Student: The target is an EthD domain-containing protein from Chloroflexota, and the site spans a helical stretch and a neighboring strand.

Target sequence: MIRVIVAYPHESGKKFDWDYYLNTHGPLVNQHLGNRGLVKIEVDKGISAADPSQAAPFVAIAYLTFNTVEEVHKGFKAAGREIMGDIPNFTDIKPTISISEIV

Starting nanobody: EVQLQASGGGFVQPGGSLRLSCAASGSPISRIAVGWFRQAPGKEREFVSAISGGGRNISYYADSVKGRFTISRDNSKNTVYLQMNSLRAEDTATYYCAPPFVVTLRGGYDYWGQGTQVTVSS

Structure prediction before any mutation:
Amino acid sequence: MIRVIVAYPHESGKKFDWDYYLNTHGPLVNQHLGNRGLVKIEVDKGISAADPSQAAPFVAIAYLTFNTVEEVHKGFKAAGREIMGDIPNFTDIKPTISISEIV
Amino acid sequence: EVQLQASGGGFVQPGGSLRLSCAASGSPISRIAVGWFRQAPGKEREFVSAISGGGRNISYYADSVKGRFTISRDNSKNTVYLQMNSLRAEDTATYYCAPPFVVTLRGGYDYWGQGTQVTVSS
């Protein structure tokens, strides 16, 4: 199994519109990837760093699970422009993207 | 916290129609996106359709159902509907409604519920 992390680093002065993210961007991602190998999406909202007095290192982290890395690459080639092009509608944070094998 | 319950499945002949309902409790349906997903035996769960939340009223469809299925929202009944026309054998599945993003404090199958069975057969 393959996990893709799309993480939005916490940056002072940057915006993150949770309503748009969950309720408009989410359906868009599902439309493009939901039949292209995507098994599930999970999203976490940052609470804090390990020290609870410190801001979380990430505002949001999305976890996209795929069966194979080939499906990830095909999905990004087919839909990456549309999905990434929607990001300015909810945040001015540049996401960090990582592709990993689940061991 | 919103709870979503799918209903309205049944047995139908090819070319027939059904309307599925996704009833919400605990929060207004107008504030959240609602997605329809389906799973046939031995297959992965797949996306069918979604409607945006927050007053944007954008509808999304998988290519396999576009032109045959219509998603809609009735805020007065706190319900999202999936009108399924021109049904085919390959539409046979258990249908689920859920938010398109599963926000994980308790992720996984708990958000999917029991679903509603649609069987398209002669």
């Amino acid at each position: 199994m393959i996990r893709v992390i799309v993480a939005y680093p916490h940056e002072s002065g940057k915006k993150f519109d949770w309503d748009y993210y969950l309720n408009t961007h989410g359906p868009l991602v599902n439309q493009h990837l939901g039949n292209r190998g995507l098994v599930k999406i999970e999203v976490d909202k940052g609470i804090s760093a390990a020290d609870p007095s410190q801001a979380a290192p990430f505002v949001a982290i999305a976890y996209l699970t795929f069966n194979t890395v080939e499906e990830v690459h095909k999905g990004f080639k087919a839909a990456g422009r549309e999905i990434m092009g929607d990001i300015p509608n909810f945040t001015d944070i540049k996401p960090t993207i990582s592709i990993s094998e689940i061991v | 916290e919103v709870q979503l319950q799918a209903s309205g499945g049944g047995f139908v002949q090819p070319g027939g129609s059904l309307r599925l309902s996704c009833a919400a409790s605990g929060s207004p349906i107008s504030r959240i996106a609602v997605g329809w997903f389906r799973q046939a035996p031995g297959k992965e769960r797949e996306f069918v359709s979604a409607i945006s939340g927050g007053g944007r009223n954008i509808s999304y469809y998988a290519d396999s159902v576009k032109g045959r299925f219509t998603i809609s929202r009735d805020n007065s009944k706190n319900t999202v509907y999936l009108q399924m026309n021109s049904l085919r054998a390959e539409d046979t599945a258990t249908y689920y409604c859920a938010p398109p993003f599963v926000v994980t404090l308790r992720g996984g199958y708990d958000y999917w519920g029991q679903g509603t069975q649609v069987t398209v057969s002669s």

How should I read the comparisons?

Tutor: All structures and binding outcomes here are computed, not measured. Each candidate is compared with the parent, the best design so far. Numbering runs sequentially along each chain, without an antibody scheme.

Student: What does Ile32→Leu do in the binder's CDR1? The isoleucine only grazes target Asn23.

Tutor: Predicted affinity falls. Leucine is equally peripheral, and binder Tyr61 loses its backbone hydrogen bond to target Gln31. The local contacts don't explain why.

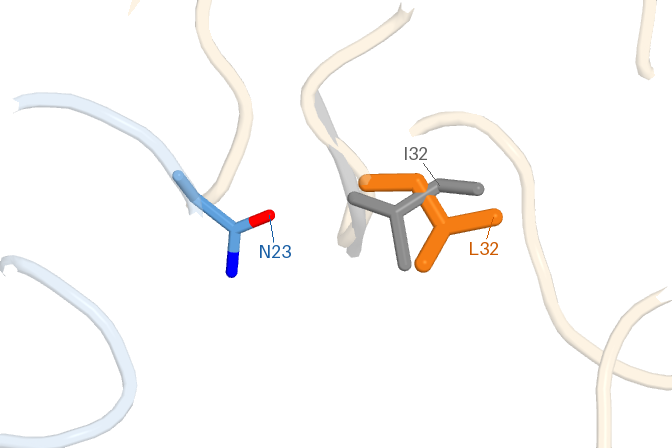
Binder Ile32→Leu near target Asn23, with the old side chain gray, the new one orange and target residues blue. Throughout, dashed lines are the polar contacts of just the one model drawn; only those that persist from model to model count as bonds in the text.

Student: And Pro100→Leu in CDR3? The proline rests on target Pro27, and its backbone hydrogen-bonds to Asn30.

Tutor: The candidate is predicted to bind far worse. No reliable pose emerges, so I can only infer that a compact, rigid ring suits this spot against the helix.

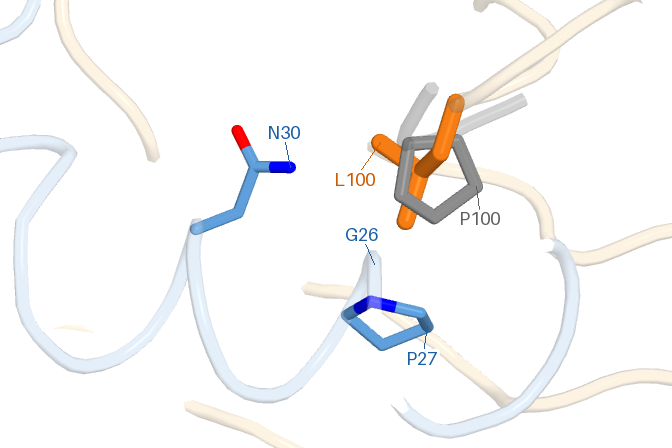
Binder Pro100→Leu beside target Gly26, Pro27 and Asn30.

Student: What about Ser52→Ala in CDR2 with Thr104→Gly in CDR3? The serine skims target Asn23 and Thr24, and the threonine skims Glu42, Val43 and Asp44.

Tutor: The pair is expected to enhance affinity, and both swaps carry forward. Ala52 remains marginal, while Gly104 makes a backbone-to-backbone hydrogen bond with target Val43. Glycine may let the loop approach the strand, though neither swap is isolated.

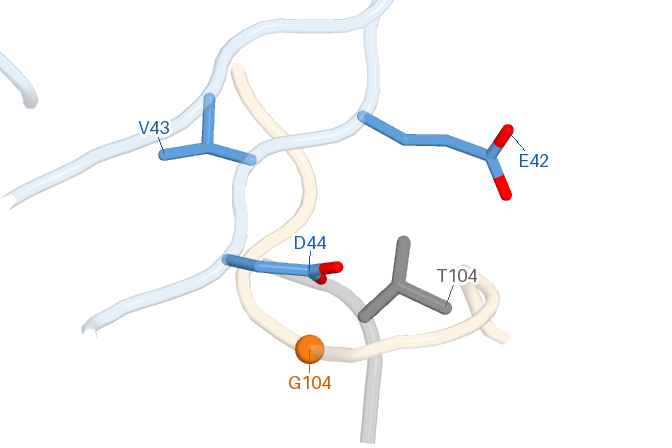
Binder Thr104→Gly beside target Glu42, Val43 and Asp44.

Student: In CDR3, Phe101 nestles against target Tyr21, Leu22, Gly26, Ile41 and Val43. How does Phe101→Leu fare?

Tutor: Predicted affinity is about the same, so the parent stays. Leucine reaches the same largely hydrophobic patch, suggesting that an aromatic ring is dispensable. Binder Val103 loses its packing against target Leu22.

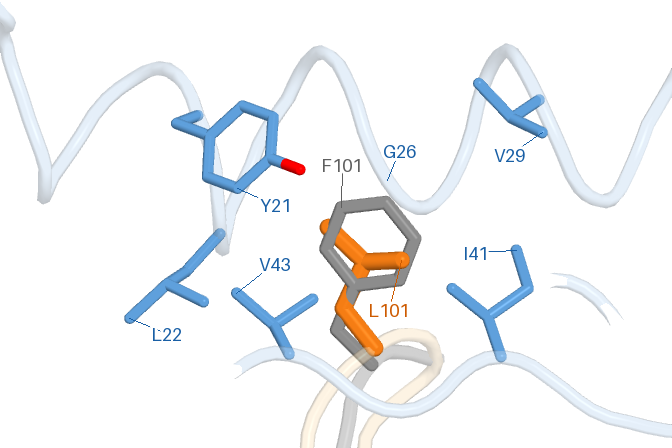
Binder Phe101→Leu among target Tyr21, Leu22, Gly26, Val29, Ile41 and Val43.

Student: And Leu105→Ser, where the CDR3 leucine just brushes target Glu42?

Tutor: It is computed to be roughly neutral and isn't kept. Serine finds no lasting contact, so this side chain probably contributes little.

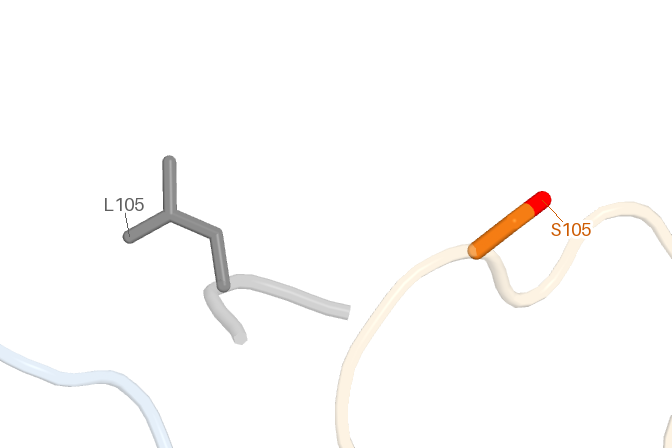
Binder Leu105→Ser, with the old binder overlaid on the new pose.

Student: Its neighbor Arg106 also brushes target Glu42. What about Arg106→Tyr?

Tutor: The prediction hardly moves, and the parent stands. Tyrosine has no stable partner. Binder Val102 loses a backbone hydrogen bond with target Val43, and binder Val103 its packing against Leu22, apparently at little cost.

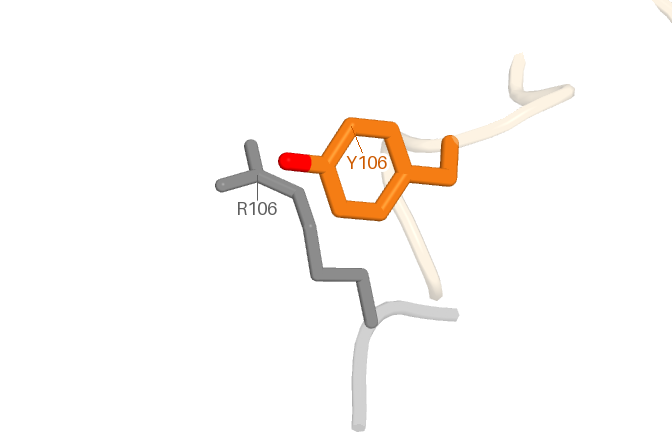
Binder Arg106→Tyr, with the old binder overlaid on the new pose.

Student: How about Gly53→Ser with Gly107→Glu? In CDR2, Gly53 shares a backbone hydrogen bond with target Asn23, while Gly107 in CDR3 grazes target Glu42.

Tutor: This candidate badly underperforms in silico. It has no dependable pose to inspect. Serine might crowd the helix, or glutamate might repel the target's acidic strand.

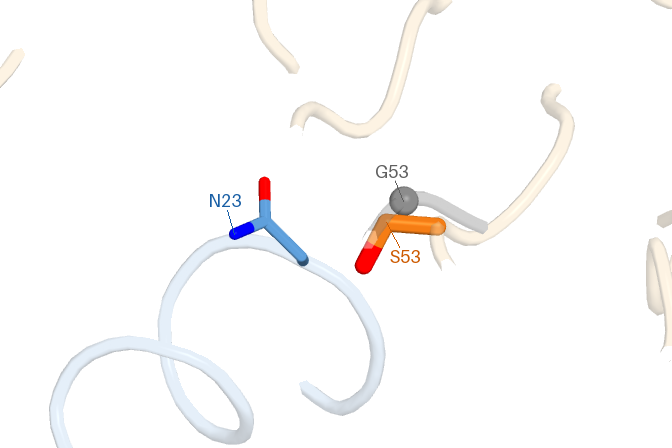
Binder Gly53→Ser near target Asn23.

Student: What does Phe101→Val do at the hydrophobic patch the phenylalanine covers?

Tutor: Predicted affinity rises, making this the parent. Valine keeps target Leu22, Gly26, Ile41 and Val43 but no longer reaches Tyr21. Since leucine is neutral, the shorter, beta-branched shape may fit more comfortably between helix and strand.

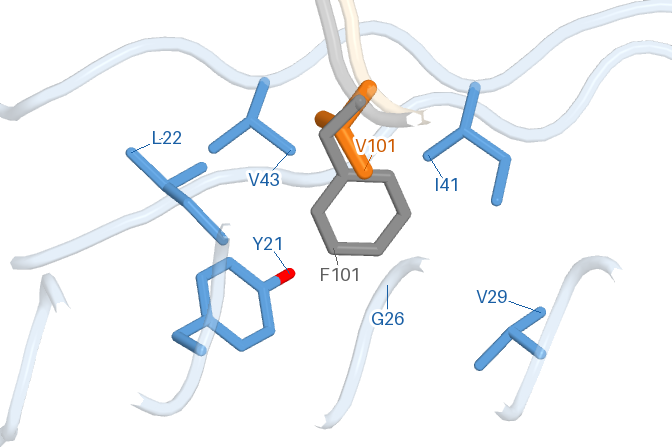
Binder Phe101→Val among target Tyr21, Leu22, Gly26, Val29, Ile41 and Val43.

Student: And Val103→Thr with Gly107→Arg in CDR3? The valine leans on target Leu22, and the glycine scarcely reaches Glu42.

Tutor: Together they are computed to be favorable, and both join the parent. Thr103 still meets Leu22, while Arg107 lies against target Glu42 and forms salt bridges with it and Asp44. Binder Val102 gains packing against Glu42, although Gly104 loses its bond to target Val43. Charge pairing is the likely benefit, but threonine's share can't be separated.

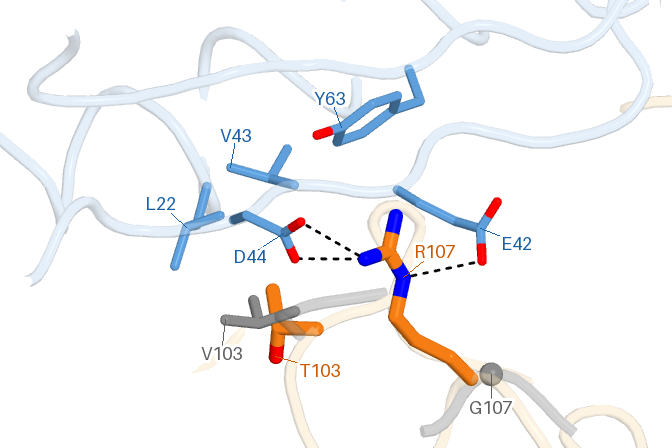
Binder Gly107→Arg and Val103→Thr with target Leu22, Glu42, Val43, Asp44 and Tyr63.

Student: What about Arg56→Tyr with Arg107→His? Arg107 holds those salt bridges. Arg56, in CDR2, bridges to target Asp19, hydrogen-bonds to its backbone and to Thr24, and lies against Tyr20 and Thr24.

Tutor: The pair is expected to reduce affinity. Tyr56 contacts target Asp19, Tyr20 and Asn23 and bonds to Tyr20's backbone, while His107 touches and hydrogen-bonds to target Glu42. Other contacts shift, with losses in CDR1. The new interactions probably can't replace the salt bridges of both arginines.

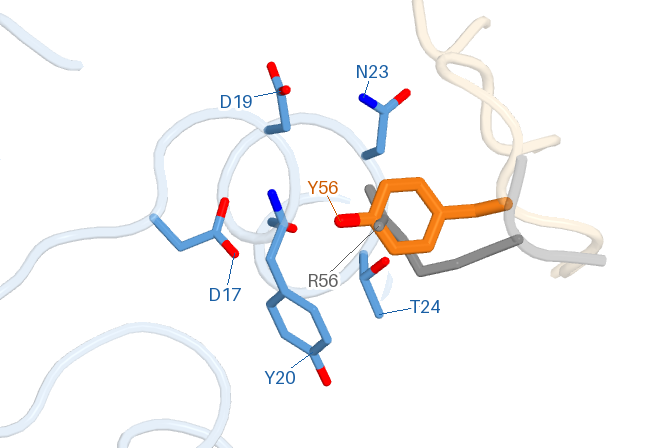
Binder Arg56→Tyr near target Asp17, Asp19, Tyr20, Asn23 and Thr24.

Student: And Val101→Phe with Arg107→Asn, changing the residues on the hydrophobic patch and the acidic strand?

Tutor: Predicted affinity falls steeply. Phenylalanine reaches target Tyr21 again, but asparagine makes no steady contact. Both the added bulk and the missing salt bridges may matter.

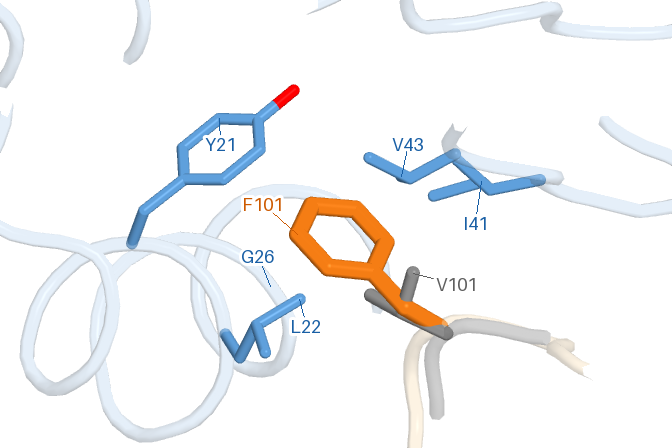
Binder Val101→Phe among target Tyr21, Leu22, Gly26, Ile41 and Val43.

Student: Suppose Val101→Phe on that patch comes with Ile32→Asp, where the isoleucine skims target Asn23?

Tutor: That is computed to be strongly unfavorable. Asp32 stays marginal, and Phe101 adds target Tyr21. This fits a preference for valine, though a charge replacing isoleucine could also unsettle CDR1.

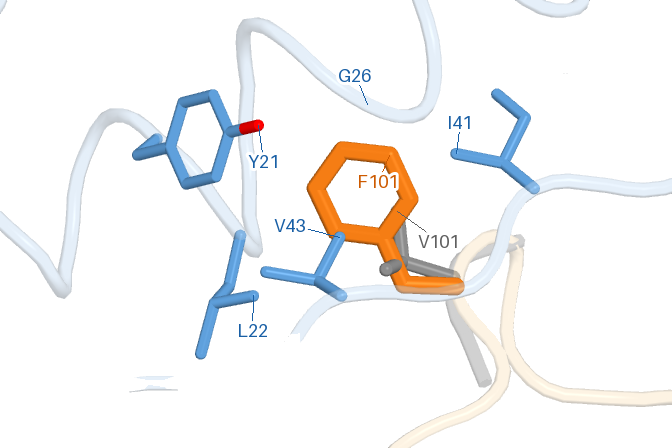
Binder Val101→Phe beside target Tyr21, Leu22, Gly26, Ile41 and Val43.

Student: How about Gly53→Asp with Pro100→Ile? The glycine bonds to target Asn23, and the proline meets Pro27 and Asn30.

Tutor: The candidate is predicted to bind much worse. Asp53 presses against Asn23, and Ile100 against target Gly26, Pro27 and Asn30, but both positions lose their backbone hydrogen bonds. Binder Arg56 also loses its salt bridge. Larger side chains may displace the loops from the helix.

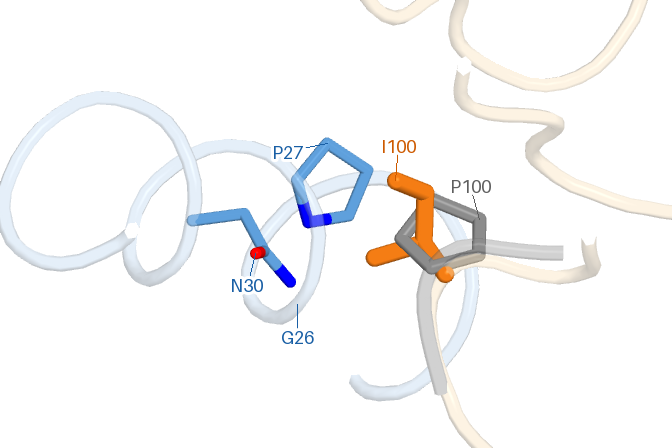
Binder Pro100→Ile beside target Gly26, Pro27 and Asn30.

Student: What does Gly54→Leu do in CDR2? The glycine lightly touches target Asp19.

Tutor: It underperforms in silico. Leucine gains packing against target Asp19 and Asn23, but binder Arg56 loses its salt bridge and its packing against Thr24, and binder Arg31 its backbone bond to Asn23. The bulk seems to disturb more useful contacts.

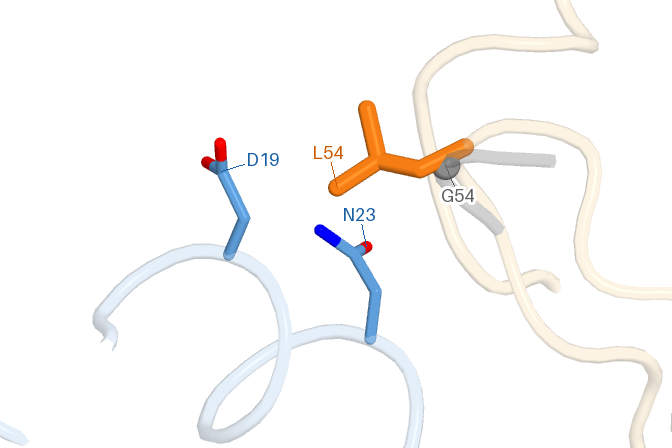
Binder Gly54→Leu near target Asp19 and Asn23.

Student: And Arg31→Asn in CDR1 with Gly54→Arg? Arg31's backbone bonds to target Asn23, and the glycine grazes Asp19.

Tutor: These are expected to reduce affinity sharply. Arg54 forms a salt bridge with target Asp19, yet binder positions 31 and 53 lose their backbone bonds to Asn23. Binder Glu44 also comes near the like-charged target Glu71. A new salt bridge apparently can't offset poorer seating on the helix.

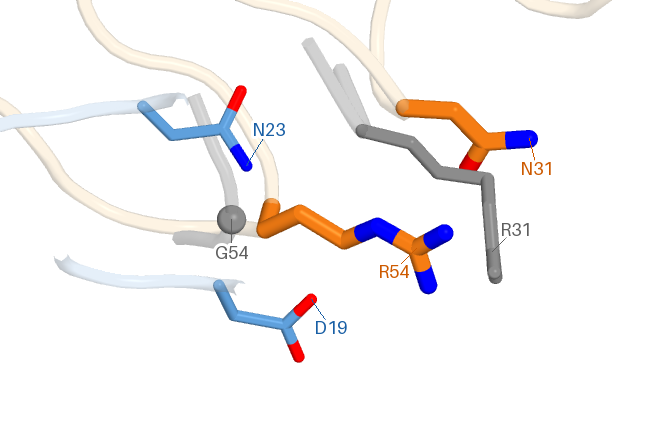
Binder Gly54→Arg and Arg31→Asn near target Asp19 and Asn23.

Student: What about Arg31→Tyr with Gly53→Asp? Both old residues bond to target Asn23 through their backbones.

Tutor: Predicted affinity falls a long way. Both bonds disappear, leaving Tyr31 brushing Asn23 and Asp53 resting against it, while binder Ala33 comes off target Pro27. Crowding at position 53 is plausible, though either swap could contribute.

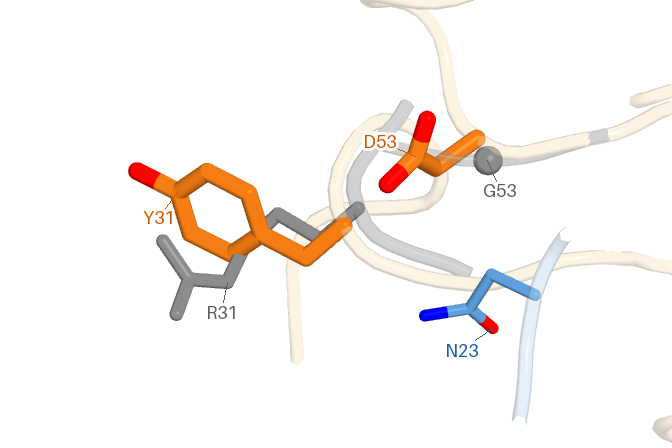
Binder Gly53→Asp and Arg31→Tyr near target Asn23.

Student: And Gly53→Ala with Ser59→Thr in CDR2? The glycine has that backbone bond, and the serine skims target Gln31.

Tutor: The pair is computed to be highly unfavorable. Ala53 keeps the bond and adds packing against target Asn23, while Thr59 stays peripheral. However, binder Arg31 loses its bond to Asn23, and Ala33 its contact with target Pro27. Even a methyl group may be too much here, although position 53 never changes alone.

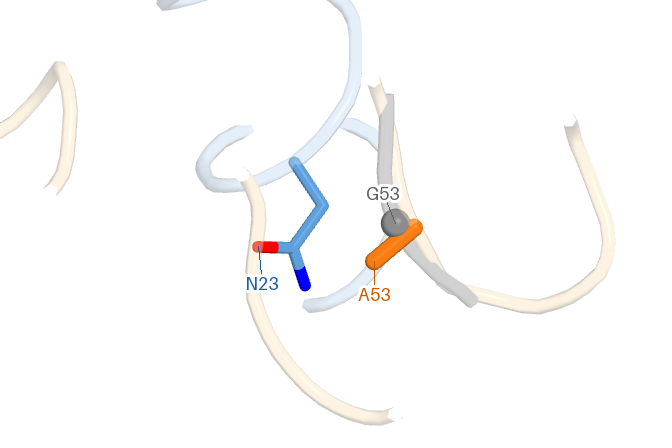
Binder Gly53→Ala near target Asn23.

Student: How does Gly54→Phe fare, given the glycine's faint contact with target Asp19?

Tutor: It is predicted to bind worse. The ring lies against Asp19, a poor partner for a hydrophobic group. Given the leucine and arginine candidates, this loop may depend on glycine's small size or flexibility.

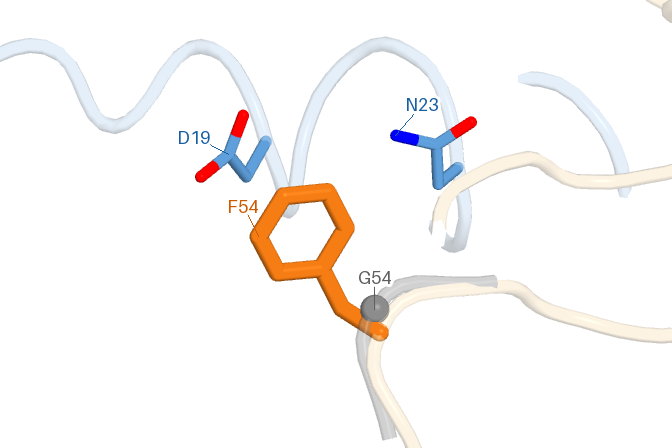
Binder Gly54→Phe near target Asp19 and Asn23.

Student: Which design is best overall?

Tutor: The one carrying Ser52→Ala, Phe101→Val, Val103→Thr, Thr104→Gly and Gly107→Arg. It is predicted to bind far better than the start, with a confidently modelled interface.

Final sequence: EVQLQASGGGFVQPGGSLRLSCAASGSPISRIAVGWFRQAPGKEREFVSAIAGGGRNISYYADSVKGRFTISRDNSKNTVYLQMNSLRAEDTATYYCAPPVVTGLRRGYDYWGQGTQVTVSS

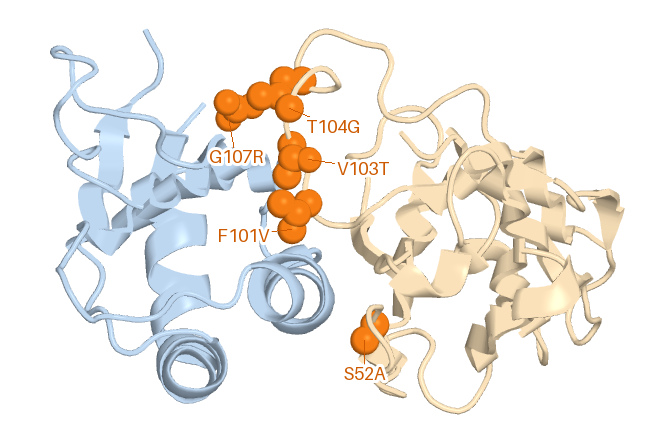
The final complex, with the target pale blue, the binder pale orange and side chains that differ from the start as orange spheres.

Student: So what does this target want from a binder?

Tutor: The predictions favor a compact hydrophobic residue, Val101, between the target's helix and strand. Along the strand, they favor binder Val102 pairing its backbone with target Ile41 and Val43, and a positive Arg107 facing target Glu42 and Asp44. Binder Thr103 sits on target Leu22.

Along the helix, they favor keeping binder Arg56 against target Asp19, Pro100 against target Pro27, and the backbones of binder Arg31, Ala33 and Gly53 bonded to target Asn23. The binder's framework aromatics Phe37, Phe47 and Tyr60 cover the helical surface around target Asn30 and Gln31.

They argue against enlarging binder Gly53 or Gly54, replacing Pro100 or Ile32, restoring bulk at 101, or giving up the salt-bridging arginines, although several of these lessons rest on paired swaps. Extra packing tends to be a poor trade when it costs the hydrogen bonds along the helix.